# Shaping a nanobody to the surface of HPr

How does a binder cover an oily patch that is ringed by charges? On this face of the phosphocarrier protein HPr from Eubacteriales, exposed leucine, phenylalanine and methionine lie among lysines and arginines. A partner must bury the nonpolar groups without stranding the polar ones.

The target sequence is: MKEFTYQIREQNGIHARPAAQLVKEAQKFSSDLTVEKDGRSANLKKLFALMALNVRCGDKVVLSVSGPDEQNAMQSLKTFFQEYL

The starting nanobody is: QVQLVESGGGLVQAGGSLRLSCAASGRTFSRLEFGWFRQAPGKEREIVGAIDVSGGKTYYADSVRGRVTISRDYAQNTVYLQMNSLKPEDTAVYYCAAAYVLGPGSPEPVDNLLYWGQGTQVTVSS

A model of the two together, with the target as the first chain:
């Protein structure tokens, strides 16, 4: 299991377009991928669960990855968040 | 492809209730999760709430929590948004959206993950 904490910089947060791109990225991996905000979590492979967290600019989120490809999955998630969010 | 048709919008007095419907076709209804979104004049589209493929998990935005309920009817391939205690701030175009749930190793293009209806107007008067 790997964890990564990130503060969102994107002005519109994780809105529909970046949310869909993130879900598509997450679906490449067999590992369980979750994001948590304020004690609520969402499966990163489920678009509306992710959008329902209502992650906004300035929010701190915790990414959690657990599974057979967790190393590659976490690297991919870090890159995505740092580059687009 | 998924086609979504919203209905049930209209004019309602503050404090009133309204039920929106979203009829879905094109793909197996049981493999879709659904969300309700709204867009008020001059604002960005925002999520109102969502319901998973099983109907067992729901989410509601803080601005509507306690006042709305999302449900789905597998026999009629329809998703509902029940809205109570309506306020003028709830005035918006309401959109049904569907997300196709894929298994591991079956990535779809982004355009195939998210489908939108045409919207239905809800107007809440003082």
């Amino acid at each position: 299991m790997k964890e990564f904490t990130y503060q969102i910089r994107e002005q519109n947060g994780i809105h529909a377009r970046p949310a869909a791109q993130l879900v598509k990225e997450a679906q490449k991996f067999s590992s369980d991928l979750t994001v948590e905000k304020d004690g609520r979590s969402a499966n990163l492979k489920k678009l509306f669960a992710l959008m329902a967290l209502n992650v906004r600019c300035g929010d701190k989120v915790v990414l959690s990855v657990s599974g057979p490809d967790e190393q590659n999955a976490m690297q991919s998630l870090k890159t995505f968040f740092q580059e687009y969010l | 492809q998924v086609q979504l048709v919203e209905s049930g919008g209209g004019l309602v007095q503050a404090g009133g209730s309204l039920r929106l419907s979203c009829a879905a076709s094109g793909r197996t209804f049981s493999r879709l999760e659904f969300g309700w979104f709204r867009q008020a004049p001059g604002k960005e589209r925002e999520i109102v709430g969502a319901i998973d493929v099983s109907g067992g998990k729901t989410y509601y935005a803080d601005s509507v929590r306690g006042r709305v309920t999302i449900s789905r009817d597998y026999a009629q391939n329809t998703v509902y948004l029940q809205m109570n205690s309506l306020k003028p701030e709830d005035t918006a175009v309401y959109y049904c959206a569907a997300a196709y749930v894929l298994g591991p190793g079956s990535p779809e293009p982004v355009d195939n993950l998210l489908y939108w209806g045409q919207g239905t107007q809800v107007t809440v008067s003082s």

Numbering runs sequentially along each chain, not by an antibody scheme. All structures here are predicted, and effects on binding are judged from the scores of their interfaces, not measured. Each mutant is compared with the reference, the best design so far.

## Around target Phe48 and the Lys24 helix

What does E33F + L102A do? Binder Glu33 packs on target Phe48 and hydrogen-bonds to the backbone of Leu47 and Phe48, while binder Leu102 grazes target Gln27. The mutant ranks worse, with no reliable binding pose. Phenylalanine's side chain cannot make those hydrogen bonds, which may be the cost.

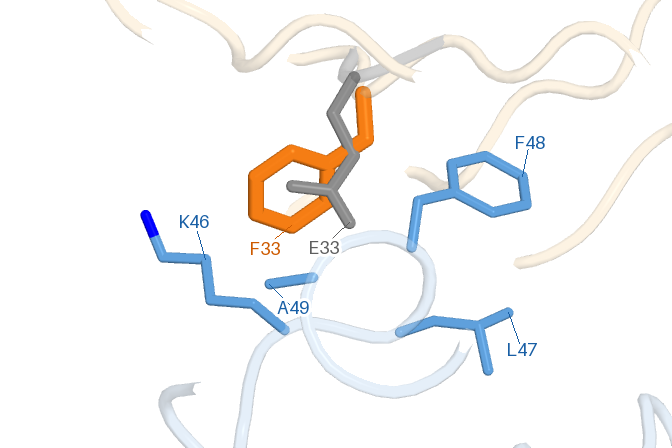
E33F overlaid on the earlier pose near target Leu47 and Phe48, with the old side chain gray, the new one orange and target residues blue. Only one of the repeated predictions is pictured each time, with dashes for its possible hydrogen bonds; the text counts only contacts that most of the models share.

How about A98S + L102V, where the old residues only brush target Phe48 and Gln27, respectively? Predicted binding is essentially unchanged, and the reference stays. Binder Val102 now packs on Gln27 and Ser98 remains marginal, so these modest changes seem tolerated.

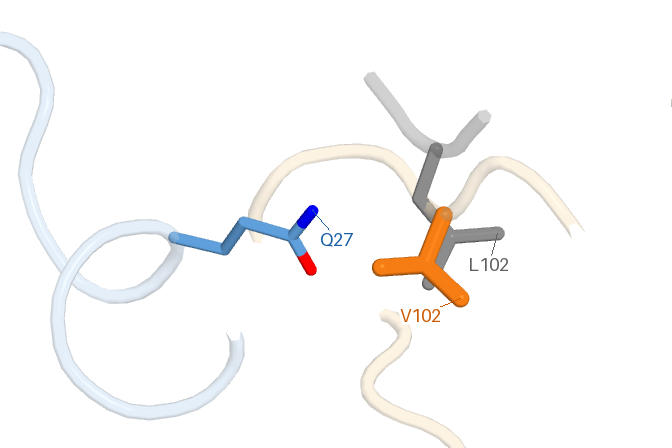
L102V beside target Gln27.

What follows from V110D + L113Y? Binder Val110 rests on target Ala20, Gln21 and Lys24, and binder Leu113 on Lys24. The pair is predicted to weaken binding, and its placement becomes uncertain. A charge against the helix, or a bulky ring, may spoil a snug nonpolar fit.

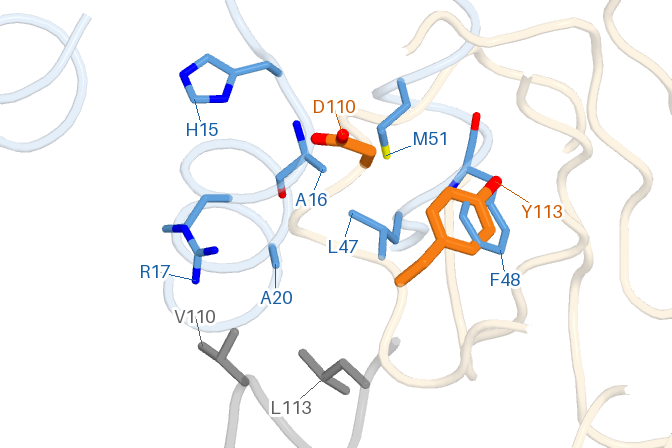
L113Y and V110D overlaid on the earlier pose near target Arg17, Ala20 and Leu47.

Does F34L + G35D + P109L matter? Binder Phe34 and Gly35 hardly reach target Phe48, and binder Pro109 skims target Lys24. The mutant underperforms in silico and has no dependable pose. Such light contacts do not explain this, though aspartate at 35 could bury a charge.

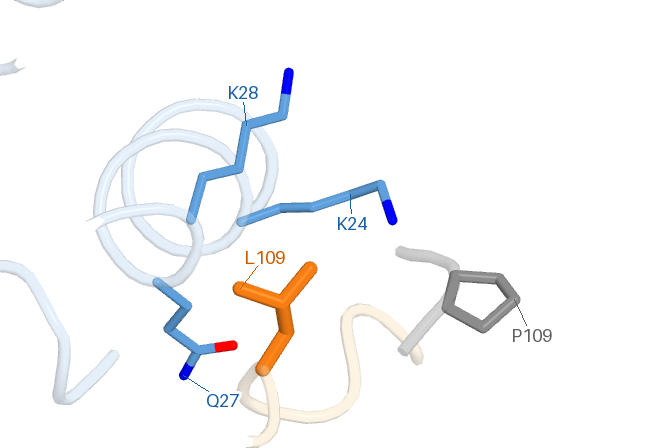
P109L overlaid on the earlier pose near target Lys24, Gln27 and Lys28.

What happens with E33Y + A97T + V110H? Binder Glu33 bonds to the target backbone, Ala97 packs on target Phe48, and Val110 lies on the Lys24 helix. This mutant is inferior by the score, without a trustworthy pose. Each replacement is larger, so crowding is plausible, as is the loss of glutamate's bonds.

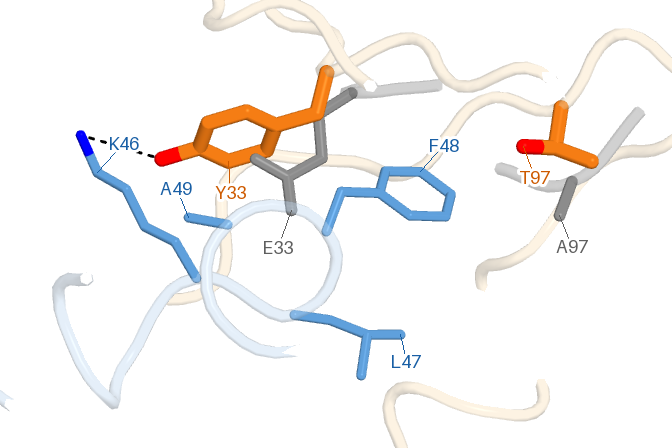
E33Y and A97T near target Lys46, Leu47, Phe48 and Ala49.

And A98Y + P109E + L113E? Binder Ala98 grazes target Phe48, while Pro109 brushes and Leu113 packs on target Lys24. It ranks about level and is not kept. Tyr98 stays marginal, and neither new glutamate holds the target. The pose shifts, losing some contacts at target Leu47 and Phe48 but forming salt bridges from binder Glu46 and Asp62 to target Arg56 and Arg40, respectively. The gains may offset the losses.

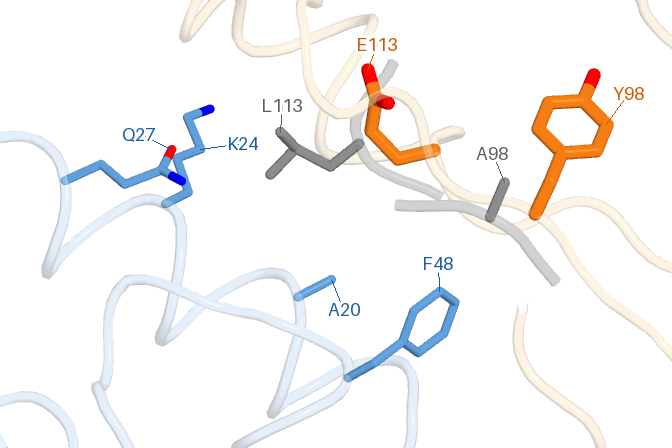
L113E and A98Y near target Lys24 and Phe48.

What does G35I + L114V bring? Binder Gly35 sits just by target Phe48, and binder Leu114 packs on target Leu47 and Phe48. Predicted binding is weaker, and the pose is unresolved. Isoleucine may fill space the ring needs, or valine may fall short.

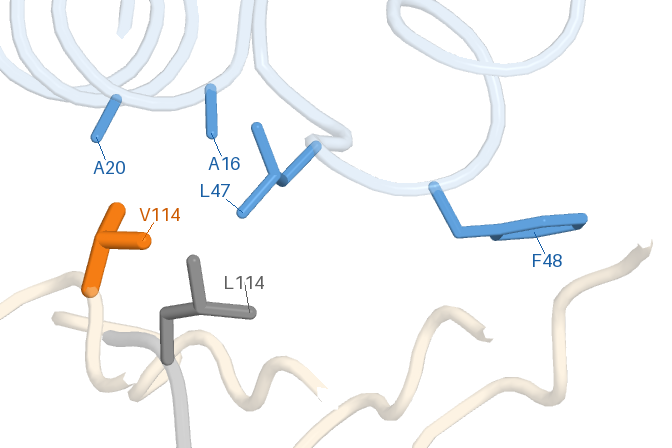
L114V near target Leu47 and Phe48.

## The Lys46 side and the central patch

What comes of Y59A + L113Y, given that binder Tyr59 packs on target Ala52 and Leu113 on target Lys24? The mutant ranks far worse, with no credible pose. Alanine probably gives up useful packing, but Tyr113 appears in an earlier poor mutant too, so neither can be singled out.

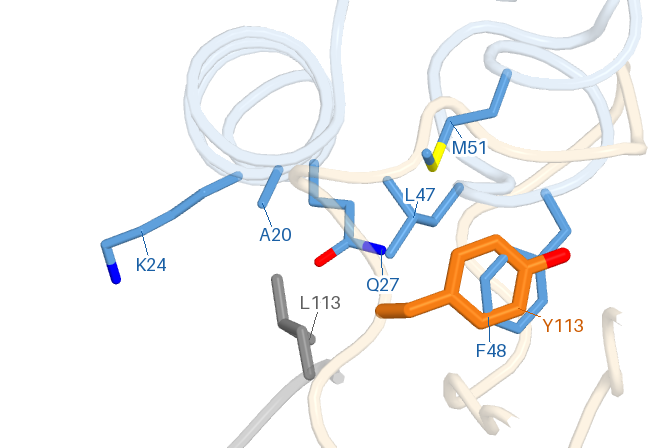
L113Y overlaid on the earlier pose near target Ala20, Lys24 and Leu47.

How does K57D + Y59R fare? Binder Lys57 has no stable target contact, and Tyr59 rests on target Ala52. Predicted binding is much stronger, and this becomes the reference. Asp57 forms a salt bridge with target Lys46, while Arg59 packs on target Ala49 and Ala52 and hydrogen-bonds to the backbone of Ser41. Binder Asp52 also settles against Lys46. Likely the acid complements a positive neighbor, while arginine supplies both a packing stem and a polar tip.

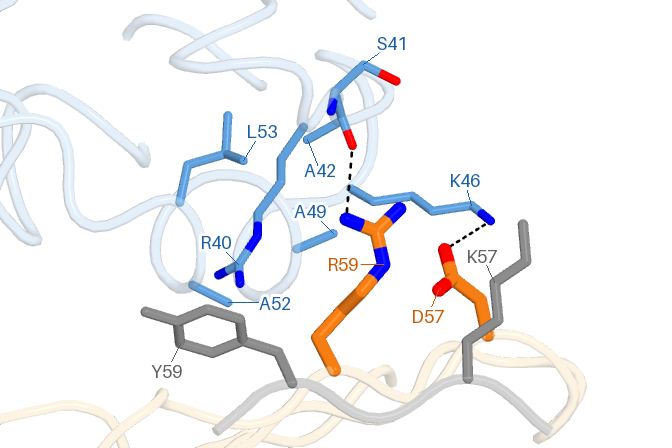
Y59R and K57D near target Ser41, Lys46, Ala49 and Ala52.

What about F34A + A99P + L114V? Binder Phe34 grazes target Phe48, Ala99 packs on Leu47 and Phe48, and Leu114 now packs on Phe48. The mutant underperforms the new reference in silico. Those contacts persist, though binder Leu113 moves from target Lys24 to Ala20. The contacts offer little explanation; proline strain or a cavity at 34 is possible.

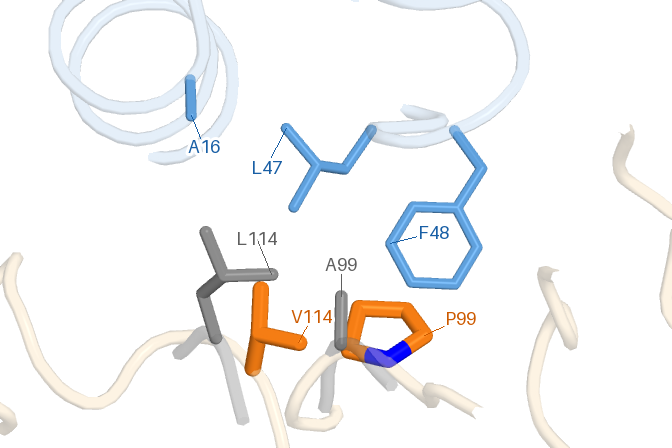
A99P and L114V near target Leu47 and Phe48.

Where does D57T + R59K + A99V land? Binder Asp57 pairs with target Lys46, Arg59 bonds to target Ser41, and Ala99 touches target Leu47 and Phe48. It is far inferior by the score, with no settled pose. Threonine cannot form the salt bridge, and lysine may not reproduce arginine's hydrogen bond.

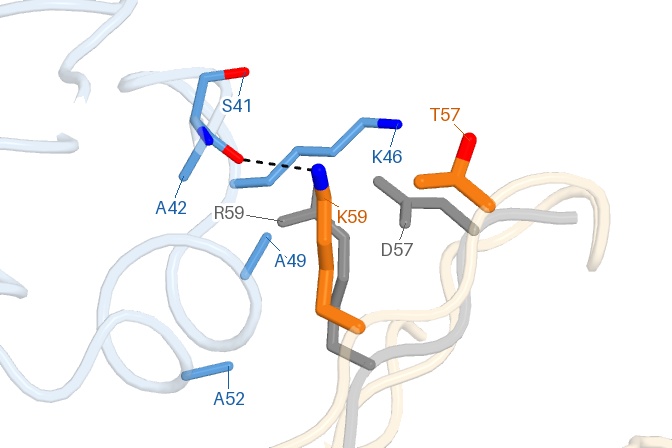
R59K and D57T near target Ser41 and Lys46.

What is the effect of F34L + D111G + L114W? Binder Phe34 brushes and Leu114 packs on target Phe48, while Asp111 forms a salt bridge with target Arg17. Predicted binding is about the same, so the reference stands. Trp114 spreads over target Leu47, Phe48 and Met51, but the salt bridge goes, as does binder Val110's packing on target Ala20 and Gln21. Broader central packing may balance those losses.

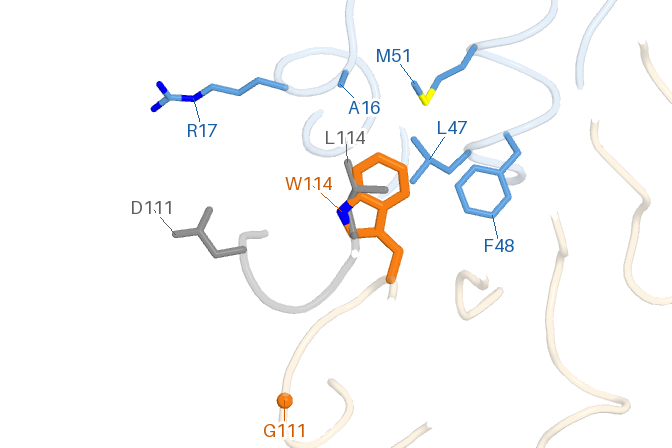
L114W and D111G near target Arg17, Leu47, Phe48 and Met51.

How does G35K + A97L compare? Binder Gly35 borders target Phe48, and Ala97 packs on it. The changes are predicted to weaken binding greatly, leaving the pose in doubt. These small residues probably leave room for the ring, and every enlargement tried at either position accompanies a loss.

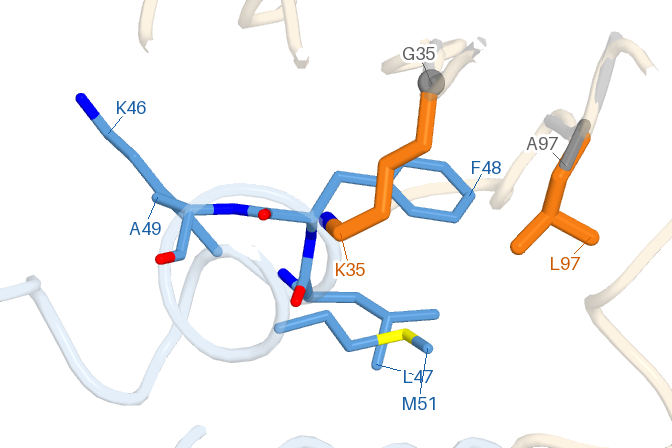
G35K and A97L overlaid on the earlier pose near target Phe48 and Met51.

## The Lys45 loop and the Gln27 edge

What does V53W + V101N + P107N do? Binder Val53 makes no lasting target contact, while Val101 and Pro107 skim target Gln27 and Lys24, respectively. The mutant outperforms the reference in silico and replaces it. Trp53 packs on target Lys45 and Lys46, and the asparagines touch little or nothing. Binder Glu33 gains a bond to target Ala49's backbone, although the salt bridges to target Arg40 and Arg17 lapse. A broad ring against the lysines' hydrocarbon stems is a plausible, but not isolated, cause.

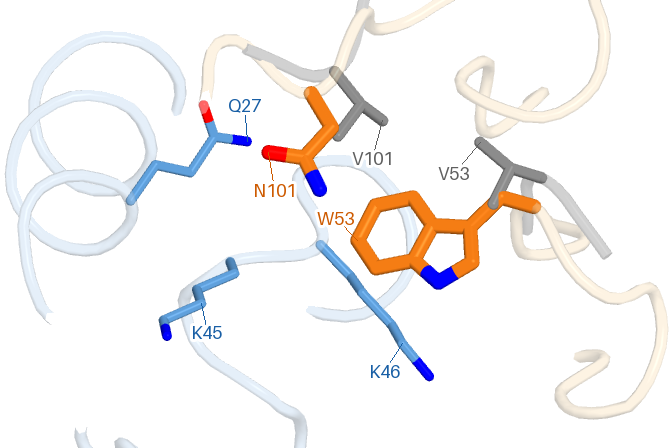
V53W and V101N near target Gln27, Lys45 and Lys46.

What results from E33M + D57S + Y100W? Binder Glu33 now bonds to the target backbone from Leu47 to Ala49, Asp57 pairs with target Lys46, and Tyr100 grazes target Gln27. Predicted binding is much weaker, with no convincing pose. Removing both acids probably undoes the polar anchoring here.

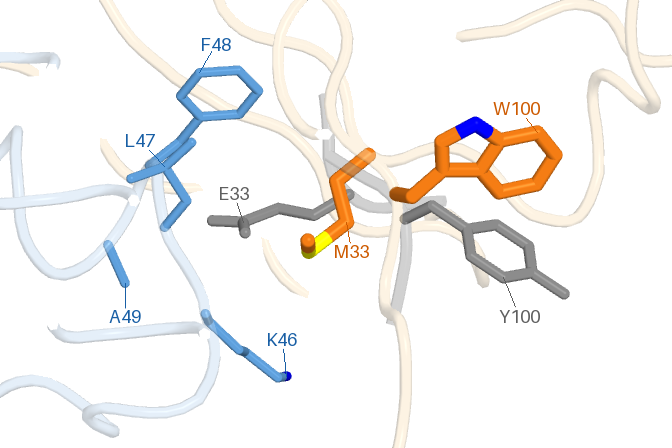
E33M and Y100W near target Lys46, Leu47, Phe48 and Ala49.

And E33H + W53Y + G103Q? Binder Glu33 holds that same backbone, Trp53 covers target Lys45 and Lys46, and Gly103 brushes target Gln27. It ranks far worse. His33 keeps only the packing on target Phe48, while Tyr53 and Gln103 find no steady partner. Lost hydrogen bonds and lost lysine packing may both contribute.

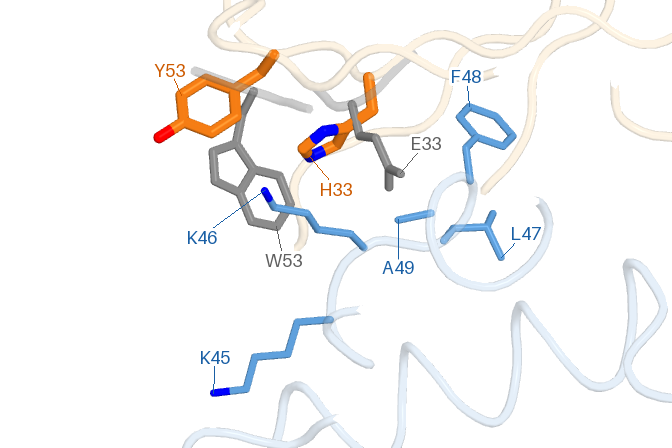
E33H and W53Y near target Lys45, Lys46 and Phe48.

How does E33S + G103Y perform, again replacing the backbone-bonding glutamate and the glycine beside target Gln27? The mutant is inferior by the score. Binder Ser33 scarcely meets target Phe48, and Tyr103 has no stable contact. Serine can hydrogen-bond, but is presumably too short here.

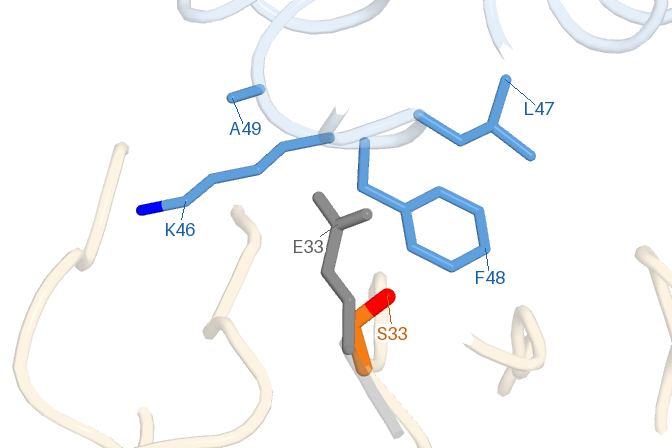
E33S near target Leu47, Phe48 and Ala49.

What about P104S + E108T + L113F? Binder Pro104 skims target Gln27 and Lys28, Glu108 grazes target Lys24, and Leu113 packs on target Val23 and Lys24. It underperforms heavily in silico, and its pose is unreliable. As with tyrosine, a ring at 113 may fit poorly.

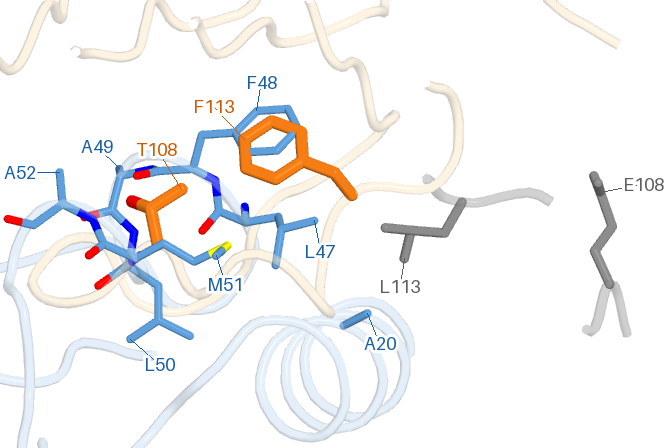
L113F and E108T overlaid on the earlier pose near target Ala20, Leu47 and Phe48.

What does T58I + A99F + P104S give? Binder Thr58 has no steady target contact, Ala99 packs on target Leu47 and Phe48, and Pro104 brushes target Gln27 and Lys28. Predicted binding is stronger, and the changes are kept. Phe99 extends the packing to target Val23, while Ile58 and Ser104 touch little or nothing. Binder Asn101 and Gly105 gain hydrogen bonds to target Gln27, and binder Asp62 regains target Arg40, though Glu33's bond to Ala49 goes. The ring may reach a surface that proline and valine cannot, and serine may free the loop.

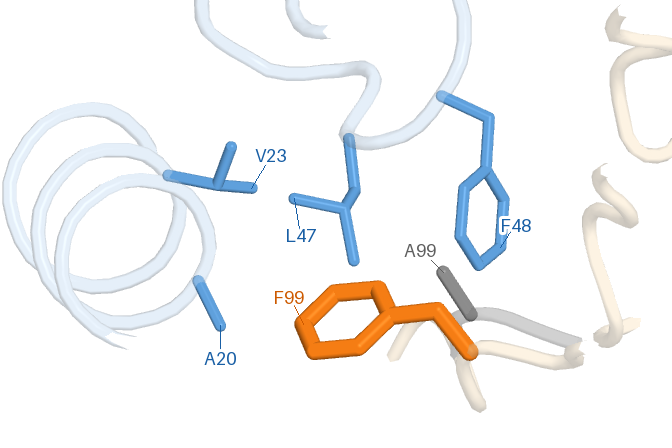
A99F near target Val23, Leu47 and Phe48.

## What this surface asks for

The best design carries K57D + Y59R, V53W + V101N + P107N and T58I + A99F + P104S. It ranks far better than the start, with a confidently predicted interface.

Its sequence is: QVQLVESGGGLVQAGGSLRLSCAASGRTFSRLEFGWFRQAPGKEREIVGAIDWSGGDIRYADSVRGRVTISRDYAQNTVYLQMNSLKPEDTAVYYCAAFYNLGSGSNEPVDNLLYWGQGTQVTVSS

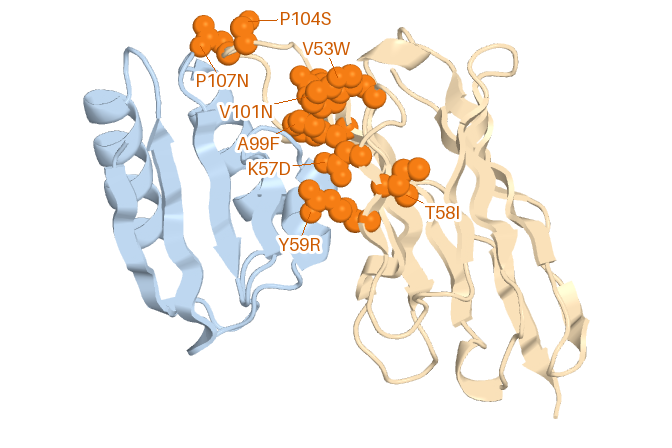
The final complex, target pale blue and binder pale orange, with side chains that differ from the start as orange spheres.

The predictions favor a nonpolar cradle for target Leu47, Phe48 and Met51, built from binder Phe37, Ile47, Ala50, Ala97, Phe99 and Leu114. Binder Glu33 ties down the adjoining target backbone. Around it, they favor binder Asp52, Asp57 and Trp53 at target Lys46, and Arg59 reaching target Ser41. Binder Asp62 and Asp111 pair with target Arg40 and Arg17, while Val110, Leu113 and hydrogen bonds to target Gln27 hold the helix.

They disfavor replacing binder Glu33, removing the acid at 57, enlarging Gly35 or Ala97, and placing a ring at 113. Because every mutant combines changes, each of these preferences remains an inference.